# Fitting a helical minibinder to the sheet of a DUF6841 protein

A β-sheet poses an awkward chemical problem for a helical binder. Most of its backbone hydrogen bonds are already spent between strands, so a partner has to work largely with side chains, covering the nonpolar ones without stranding their polar neighbours away from water. The site here, on a DUF6841 domain-containing protein from Curtobacterium, consisted mostly of strands with a few adjoining loops. The binder was a 63-residue miniprotein with two helices.

Target sequence: MHDISHTTRPTAELTEWFFDDYLPAWTGAALRDDPAFIGAYWASPLWVGDDHGAATLMPDDNAVRQWAAGTFARLRDSGYARTEVLDRRVVAHTTNGGTVEVLWSRVRHDGTEIERLAVHFTVMRTQAGIRAVAIQALGTDASTL

Starting binder sequence: MSEEEREQKIAIIETTKIHIKNLLELYERWKAQGKLTPKNEESFASQFISAIEVLRENLEELQ

Predicted complex (target, then binder):
């Protein structure tokens, strides 16, 4: 077996974690209204910010779960069906962390757009696994990052 | 304060420093690309202020 410490592909690992694991899990949890999933993907303390209000530090797991629950409720009320990824940029800064930037459209079942966001994730490897530690979501009309 | 409380404040400080750095880089890129609008400039400003306040409070509590 090749020594992983000498051939690591951290950017590929972050990309797979985000797009093959996290994003499908988030979408499924949003449709089921199940914010408890979030502890496998978001850390506490967690910084969150968006266009709707002031940025907020989520100091513990309960605060993180409550924020996810609020987001799910809003999206369900808007008829959320899926997230379409329009653009992405993934950079591993070290073997232990990096940035995932994504431009996505949240759409209804009929394909109309609820919102378009440029989202910046700071992601780190913890003892529990890979977790987001900061999330910034900004509304945009752009078609690229 | 307990050692657990001190450790949490240190974690908050370190995460907030990373957040501010990444937020600055994001802001500068959006500015250079002409993507800033009054709405998202207000959002950036609010996020910077909140992060600075959290940093200040936790640094003072450790002193």
């Amino acid at each position: 077996m090749h020594d992983i410490s000498h051939t690591t592909r951290p950017t590929a690992e972050l990309t797979e974690w985000f797009f093959d694991d996290y994003l499908p899990a988030w979408t499924g949890a949003a449709l089921r209204d199940d914010p408890a999933f979030i502890g496998a993907y978001w850390a506490s303390p967690l910084w969150v910010g968006d266009d709707h209000g002031a940025a907020t530090l989520m100091p513990d797991d309960n605060a993180v779960r409550q924020w996810a629950a609020g987001t799910f409720a809003r999206l369900r009320d808007s008829g959320y069906a899926r997230t379409e990824v329009l653009d992405r940029r993934v950079v591993a800064h070290t073997t232990n962390g990096g940035t995932v930037e994504v431009l996505w459209s949240r759409v209804r079942h009929d394909g109309t757009e609820i919102e378009r966001l440029a989202v910046h994730f700071t992601v780190m490897r913890t003892q529990a696994g890979i977790r987001a530690v900061a999330i910034q979501a900004l509304g945009t009309d752009a078609s690229t990052l | 304060m307990s050692e657990e409380e001190r450790e949490q404040k240190i974690a908050i400080i370190e995460t907030t420093k990373i957040h501010i750095k990444n937020l600055l880089e994001l802001y500068e890129r959006w500015k250079a690309q002409g993507k800033l609008t009054p709405k998202n400039e207000e959002s950036f400003a609010s996020q910077f202020i909140s992060a600075i306040e959290v940093l200040r409070e936790n640094l003072e509590e450790l002193q």

All structures and effects were computed, by comparing predicted interfaces, and none was measured. Each mutant was made from, and judged against, the best design up to that point, which I call the baseline.

## I12V

Replacing I12 in the binder's first helix with valine left predicted binding about the same. The side chain lost one carbon and stayed β-branched. Neither the start nor the mutant had a reliable placement on the target, so there were no contacts to interpret.

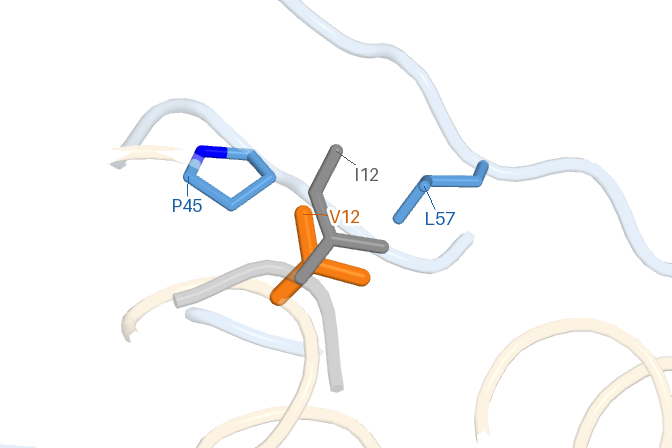
Binder replacement I12V near target P45 and L57, with the old side chain in gray, the new one in orange and target residues in blue. Here and below, any dashes link polar atoms that lie close in one sampled model; a bond that most other predictions lack is treated as absent in the text.

## I18A

The I18A mutant scored about level with the baseline. It removed most of a hydrophobic side chain from helix 1, but with the docking uncertain before and after, this said little about whether the isoleucine could be useful.

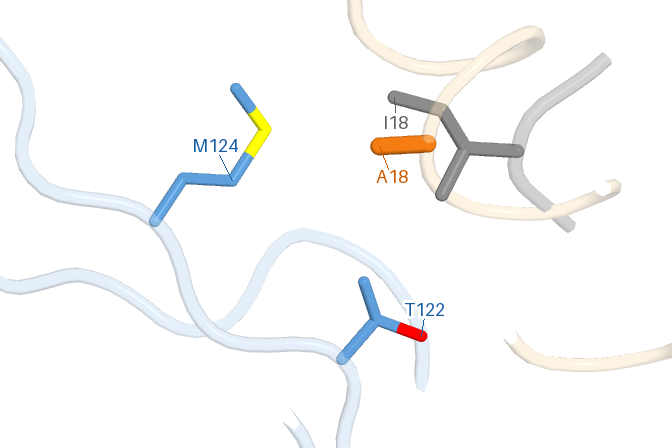
Binder replacement I18A with target T122 and M124.

## S50T

In helix 2, S50T made no appreciable difference to predicted binding. Threonine kept the hydroxyl and added a methyl group, and the binder still had no settled position.

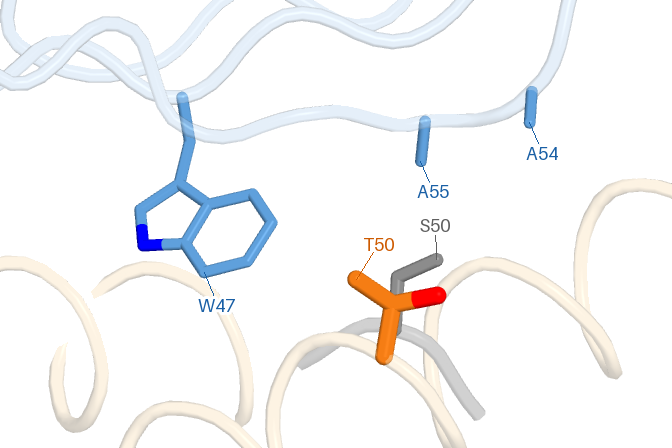
Binder replacement S50T with target W47, A54 and A55.

## T16Y

T16Y was predicted to weaken binding and was not kept. It put a large phenolic ring in place of a small hydroxyl-bearing side chain on helix 1. Neither complex was dependable enough for contacts to explain the decline.

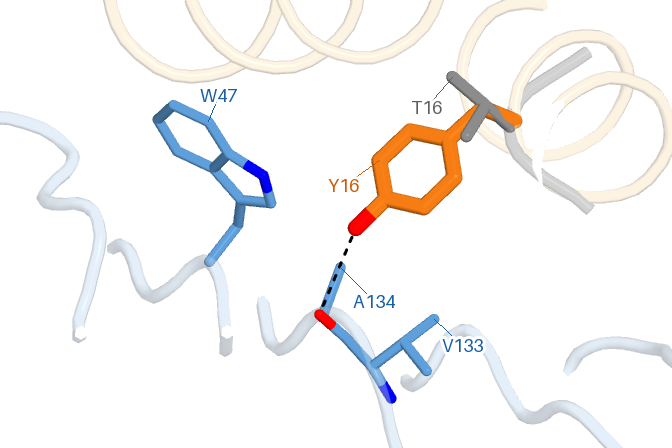
T16Y near target W47, V133 and A134, with the old binder laid onto the new pose.

## F44D

With F44D, the design scored much as before. Exchanging an aromatic ring on helix 2 for a carboxylate was chemically drastic, but there was no well-defined interface for it to disturb, and it did not create one.

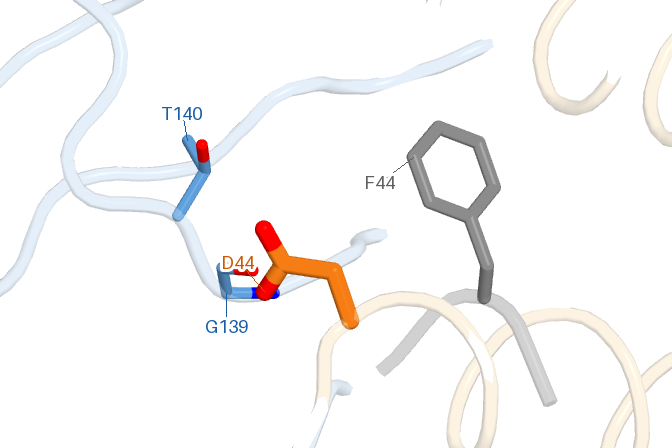
F44D near target G139 and T140, with the old binder superimposed on the new pose.

## Q47L

Predicted binding was essentially unchanged by Q47L. This helix 2 replacement traded an amide for a hydrocarbon of similar size, and the binder's orientation on the target remained unresolved.

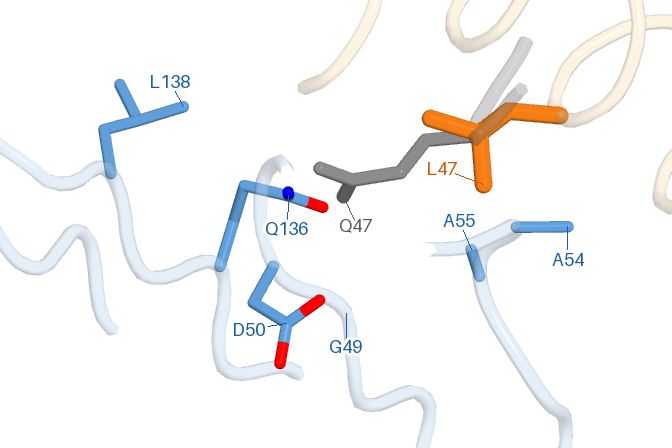
Binder replacement Q47L with target G49, D50, A54, A55, Q136 and L138.

## W30V

W30V scored neither clearly above nor clearly below the baseline. Removing the bulky indole from helix 1 left the docking as doubtful as before, and the starting sequence remained the baseline.

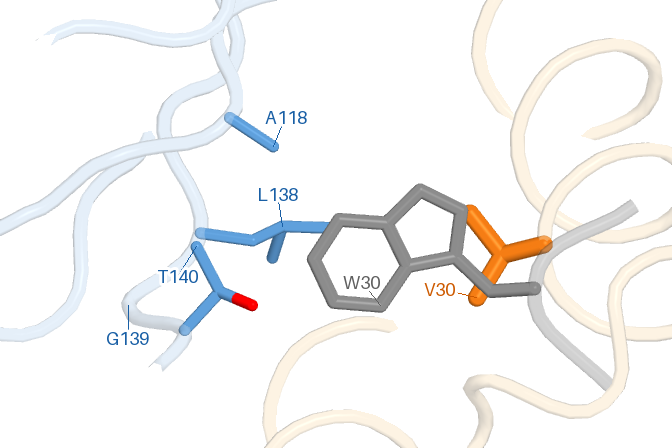
Binder replacement W30V with target A118, L138, G139 and T140.

## H19F

H19F was predicted to strengthen binding greatly, and it became the baseline. The binder now took up a well-defined position, with F19 on helix 1 lying against target W47, V48, G49 and A55.

Glycine and alanine leave a low spot on a sheet, and here that spot lay beside a tryptophan. A flat, nonpolar phenyl ring probably covered it well. Histidine is also flat, but its ring nitrogens need hydrogen-bond partners when buried, which may have made it a poor match for this patch.

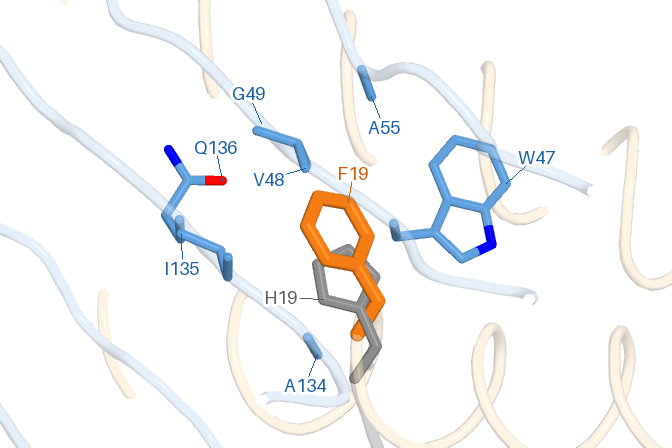
Binder replacement H19F among target W47, V48, G49, A55, A134, I135 and Q136.

## S50W

The S50W mutant scored below the new baseline. Binder S50 had touched target W47; the tryptophan kept that contact, reached target A55 and made a hydrogen bond to its backbone. These gains did not explain the result. The indole may have been awkward to accommodate, and serine was retained.

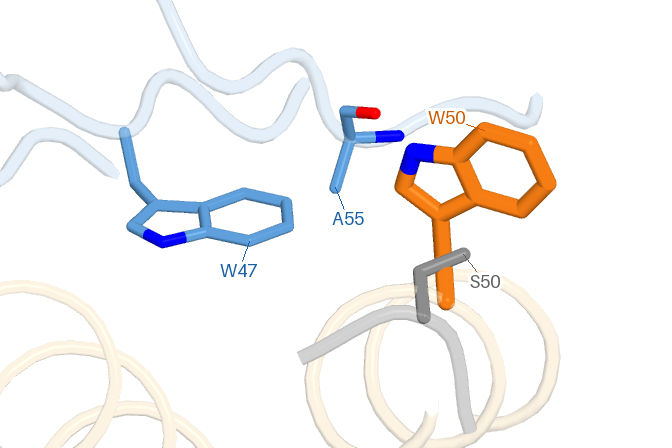
Binder replacement S50W beside target W47 and A55.

## F19I

F19I fell far below the baseline. Where the phenyl ring had rested on target W47, V48, G49 and A55, isoleucine left the whole binder without a trustworthy placement. Taken with the original histidine, this suggested that neither hydrophobicity nor aromaticity alone was enough. Of the three residues, only phenylalanine offered a face that was both flat and nonpolar.

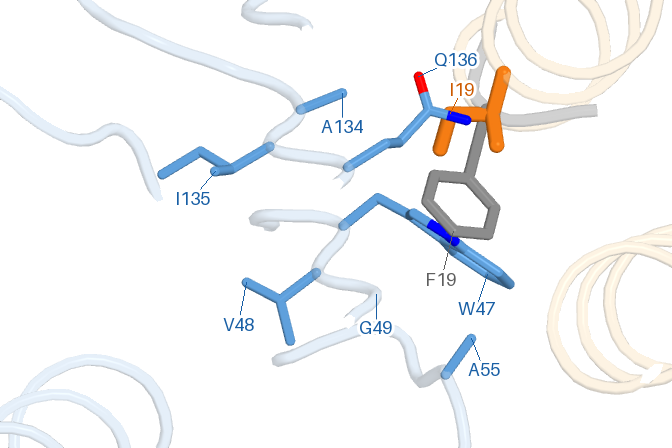
Binder replacement F19I among target W47, V48, G49, A55, A134, I135 and Q136.

## I18E

I18E was predicted to weaken binding. Binder I18 had sat against target T122, which the glutamate only grazed. Elsewhere, binder L26 gained a contact with target L138, but binder T15, W30 and K39 lost theirs with target W47, T140 and D51, respectively.

A carboxylate was probably unwelcome near the nonpolar target residues M124, V133 and A134, and the scattered changes suggested that the binder had shifted. Isoleucine stayed.

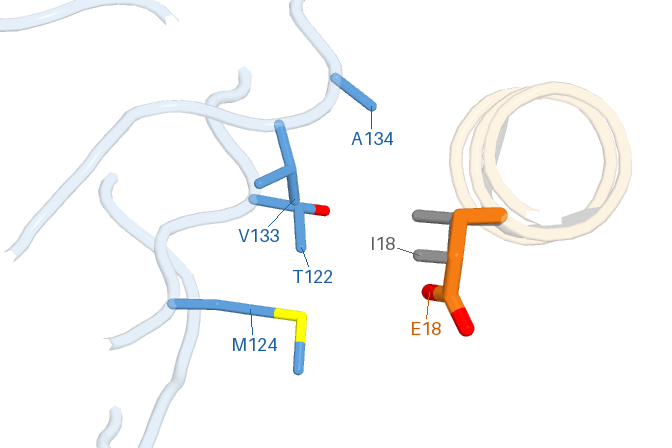
Binder replacement I18E with target T122, M124, V133 and A134.

## I12M

Methionine at binder position 12 scored below the baseline isoleucine. Both side chains lay against target P45 and L57, so the contacts offered no explanation. One possibility was that the flexible methionine cost more to hold in place while reaching nothing new.

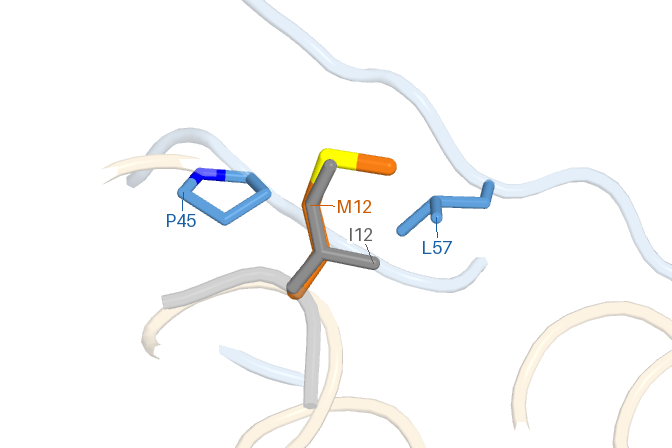
Binder replacement I12M beside target P45 and L57.

## I12F

The I12F replacement weakened predicted binding. The ring kept the contacts with target P45 and L57 and extended to P59, but binder Q8 lost its hydrogen bond to the backbone of that same proline, and binder K39 lost contact with target D51.

With both methionine and phenylalanine scoring lower, this position seemed to prefer a compact, branched side chain, and I12 was kept. Valine had been tried only before the binder had a defined position, so it was no real test of that idea.

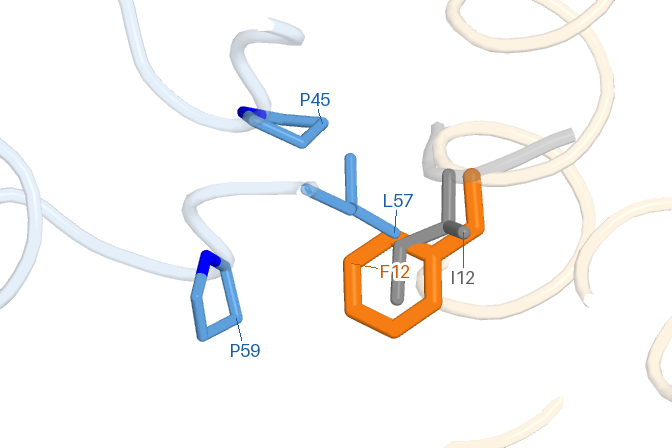
Binder replacement I12F beside target P45, L57 and P59.

## T16Y in the presence of F19

Made on the baseline carrying F19, T16Y was predicted to weaken binding severely. Binder T16 had both leaned against target W47 and hydrogen-bonded to it, whereas the tyrosine mutant could no longer be placed with confidence. Tyrosine also has a hydroxyl, but carries it much farther from the backbone. It probably could neither reproduce the bond nor fit where the helix ran close to the sheet.

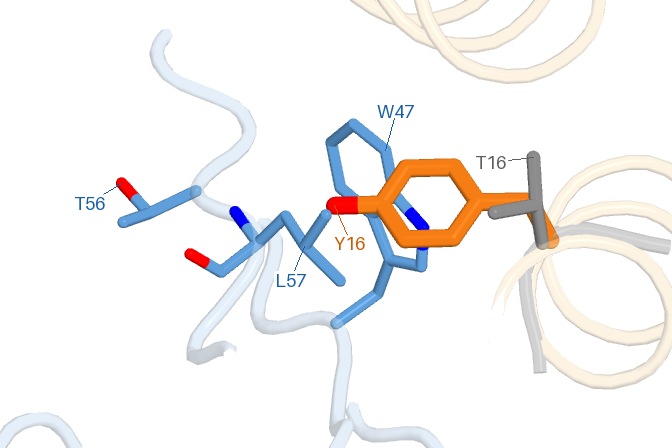
T16Y near target W47, T56 and L57, with the mutant laid onto the earlier design's pose.

## N40Q

N40Q scored above the baseline and was carried forward alongside F19. On helix 2, N40 had made only glancing contact with target D51, L138 and G139. Glutamine hydrogen-bonded to D51 and to the backbone of G139, and settled against L138. Its extra methylene apparently brought the same amide chemistry within reach of these partners.

The surrounding interface adjusted too. Binder W30 exchanged target A118 for Q136, binder L36 met target L138, and binder S43 formed a hydrogen bond to the backbone of target G53. Binder N22 and L23 lost their contacts with target H120 and Q136, respectively.

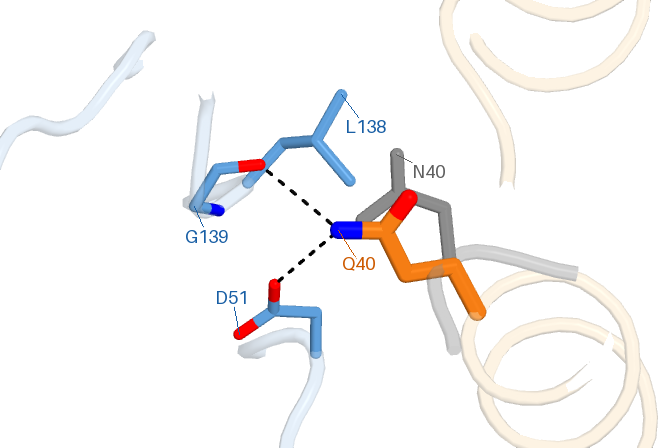
Binder replacement N40Q with target D51, L138 and G139.

## Q47L in the presence of F19 and Q40

On this background, Q47L scored far below the baseline. Binder Q47 had lain over target G49, A54 and A55 while hydrogen-bonding to target Q136 and the backbone of D50. Leucine touched G53, A54 and A55 but could form neither bond. Binder F19, N22 and L23 picked up contacts with target A134, H120 and Q136, respectively, while binder W30 lost Q136.

The missing hydrogen bonds were the likeliest cause, and glutamine was retained. The same replacement had been neutral in the starting design, a reminder that a residue's value can stay hidden until there is an interface around it.

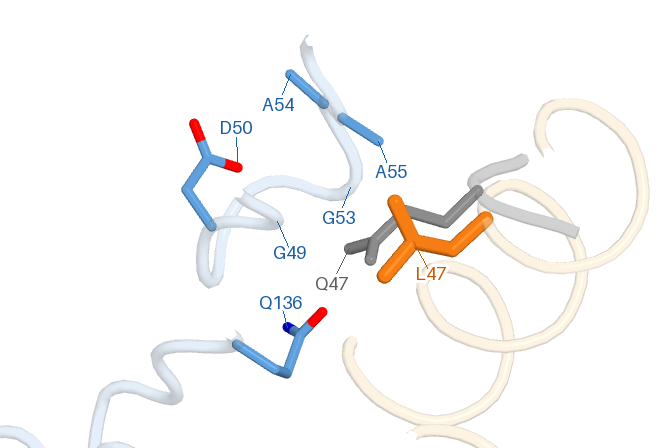
Binder replacement Q47L with target G49, D50, G53, A54, A55 and Q136.

## L36F

L36F, in the loop between the binder's helices, was predicted to strengthen binding and joined the baseline. Both leucine and phenylalanine rested on target L138, and in the mutant binder F44 also reached target Q136. The broader ring may have covered L138 more fully or nudged helix 2 into a better position; the contacts did not distinguish these possibilities.

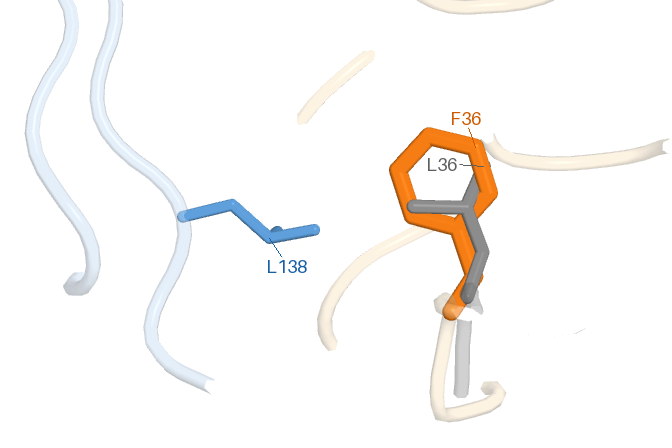
Binder replacement L36F beside target L138.

## N22R

The N22R mutant scored below the baseline and was set aside. On helix 1, N22 had hydrogen-bonded to target T122. Arginine stretched across target H93, H120 and T122 without making that bond.

Binder F19 gained contact with target A134, and binder S43 gained contact with target D51 and a hydrogen bond to the D50 backbone. However, F19 lost target V48, and binder T15 lost both its contact with target W47 and its hydrogen bond to the V133 backbone. The long side chain seemed to have traded a well-placed polar interaction for looser contact, unsettling helix 1 in the process.

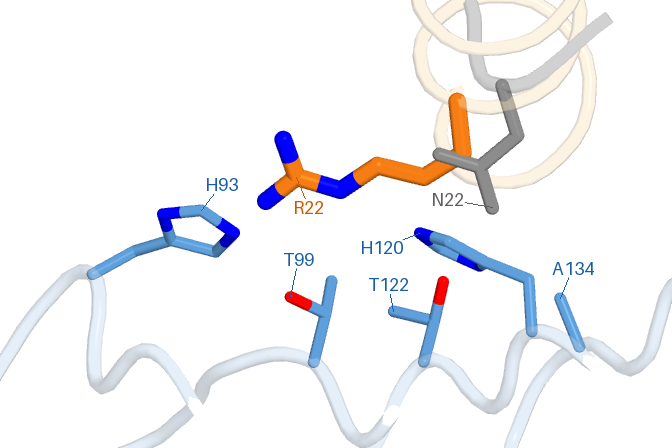
Binder replacement N22R with target H93, T99, H120, T122 and A134.

## H19F, N40Q and L36F together

The best design carried H19F, N40Q and L36F. It scored far above the start and had a confidently predicted interface, with H19F providing the largest step.

Final binder sequence: MSEEEREQKIAIIETTKIFIKNLLELYERWKAQGKFTPKQEESFASQFISAIEVLRENLEELQ

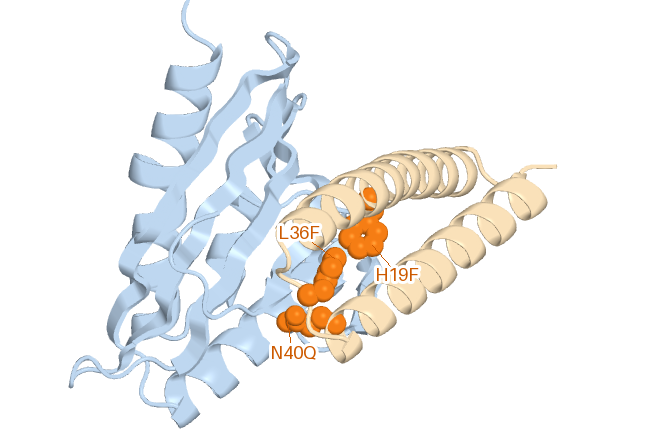
The whole final complex, with the target in pale blue, the binder in pale orange and the side chains that differ from the start as orange spheres.

## What this target wants from a binder

Above all, the predictions favored a flat, nonpolar ring at binder position 19, over target W47, V48, G49 and A55. Target W47 was the hub of this region, also met by binder T15, T16, A51 and V54, with the small, hydrogen-bonding threonine strongly preferred to tyrosine at position 16. On either side, isoleucines suited binder position 12, against target P45 and L57, and position 18, against target T122 and A134.

Around target L138, the predictions favored phenylalanine over leucine at binder position 36, alongside binder W30. The polar parts of the site were best served by neutral amides of suitable length: binder Q40 for target D51 and the G139 backbone, binder Q47 for target Q136, and binder N22 for target T122.

They disfavored histidine or isoleucine at binder position 19, glutamate at 18, loss of the amide at 47, and the longer or bulkier side chains tried at 12, 16, 22 and 50. Several of those larger residues touched more of the target and still scored lower, so predicted binding appeared to depend more on close fit and preserved hydrogen bonds than on added contact.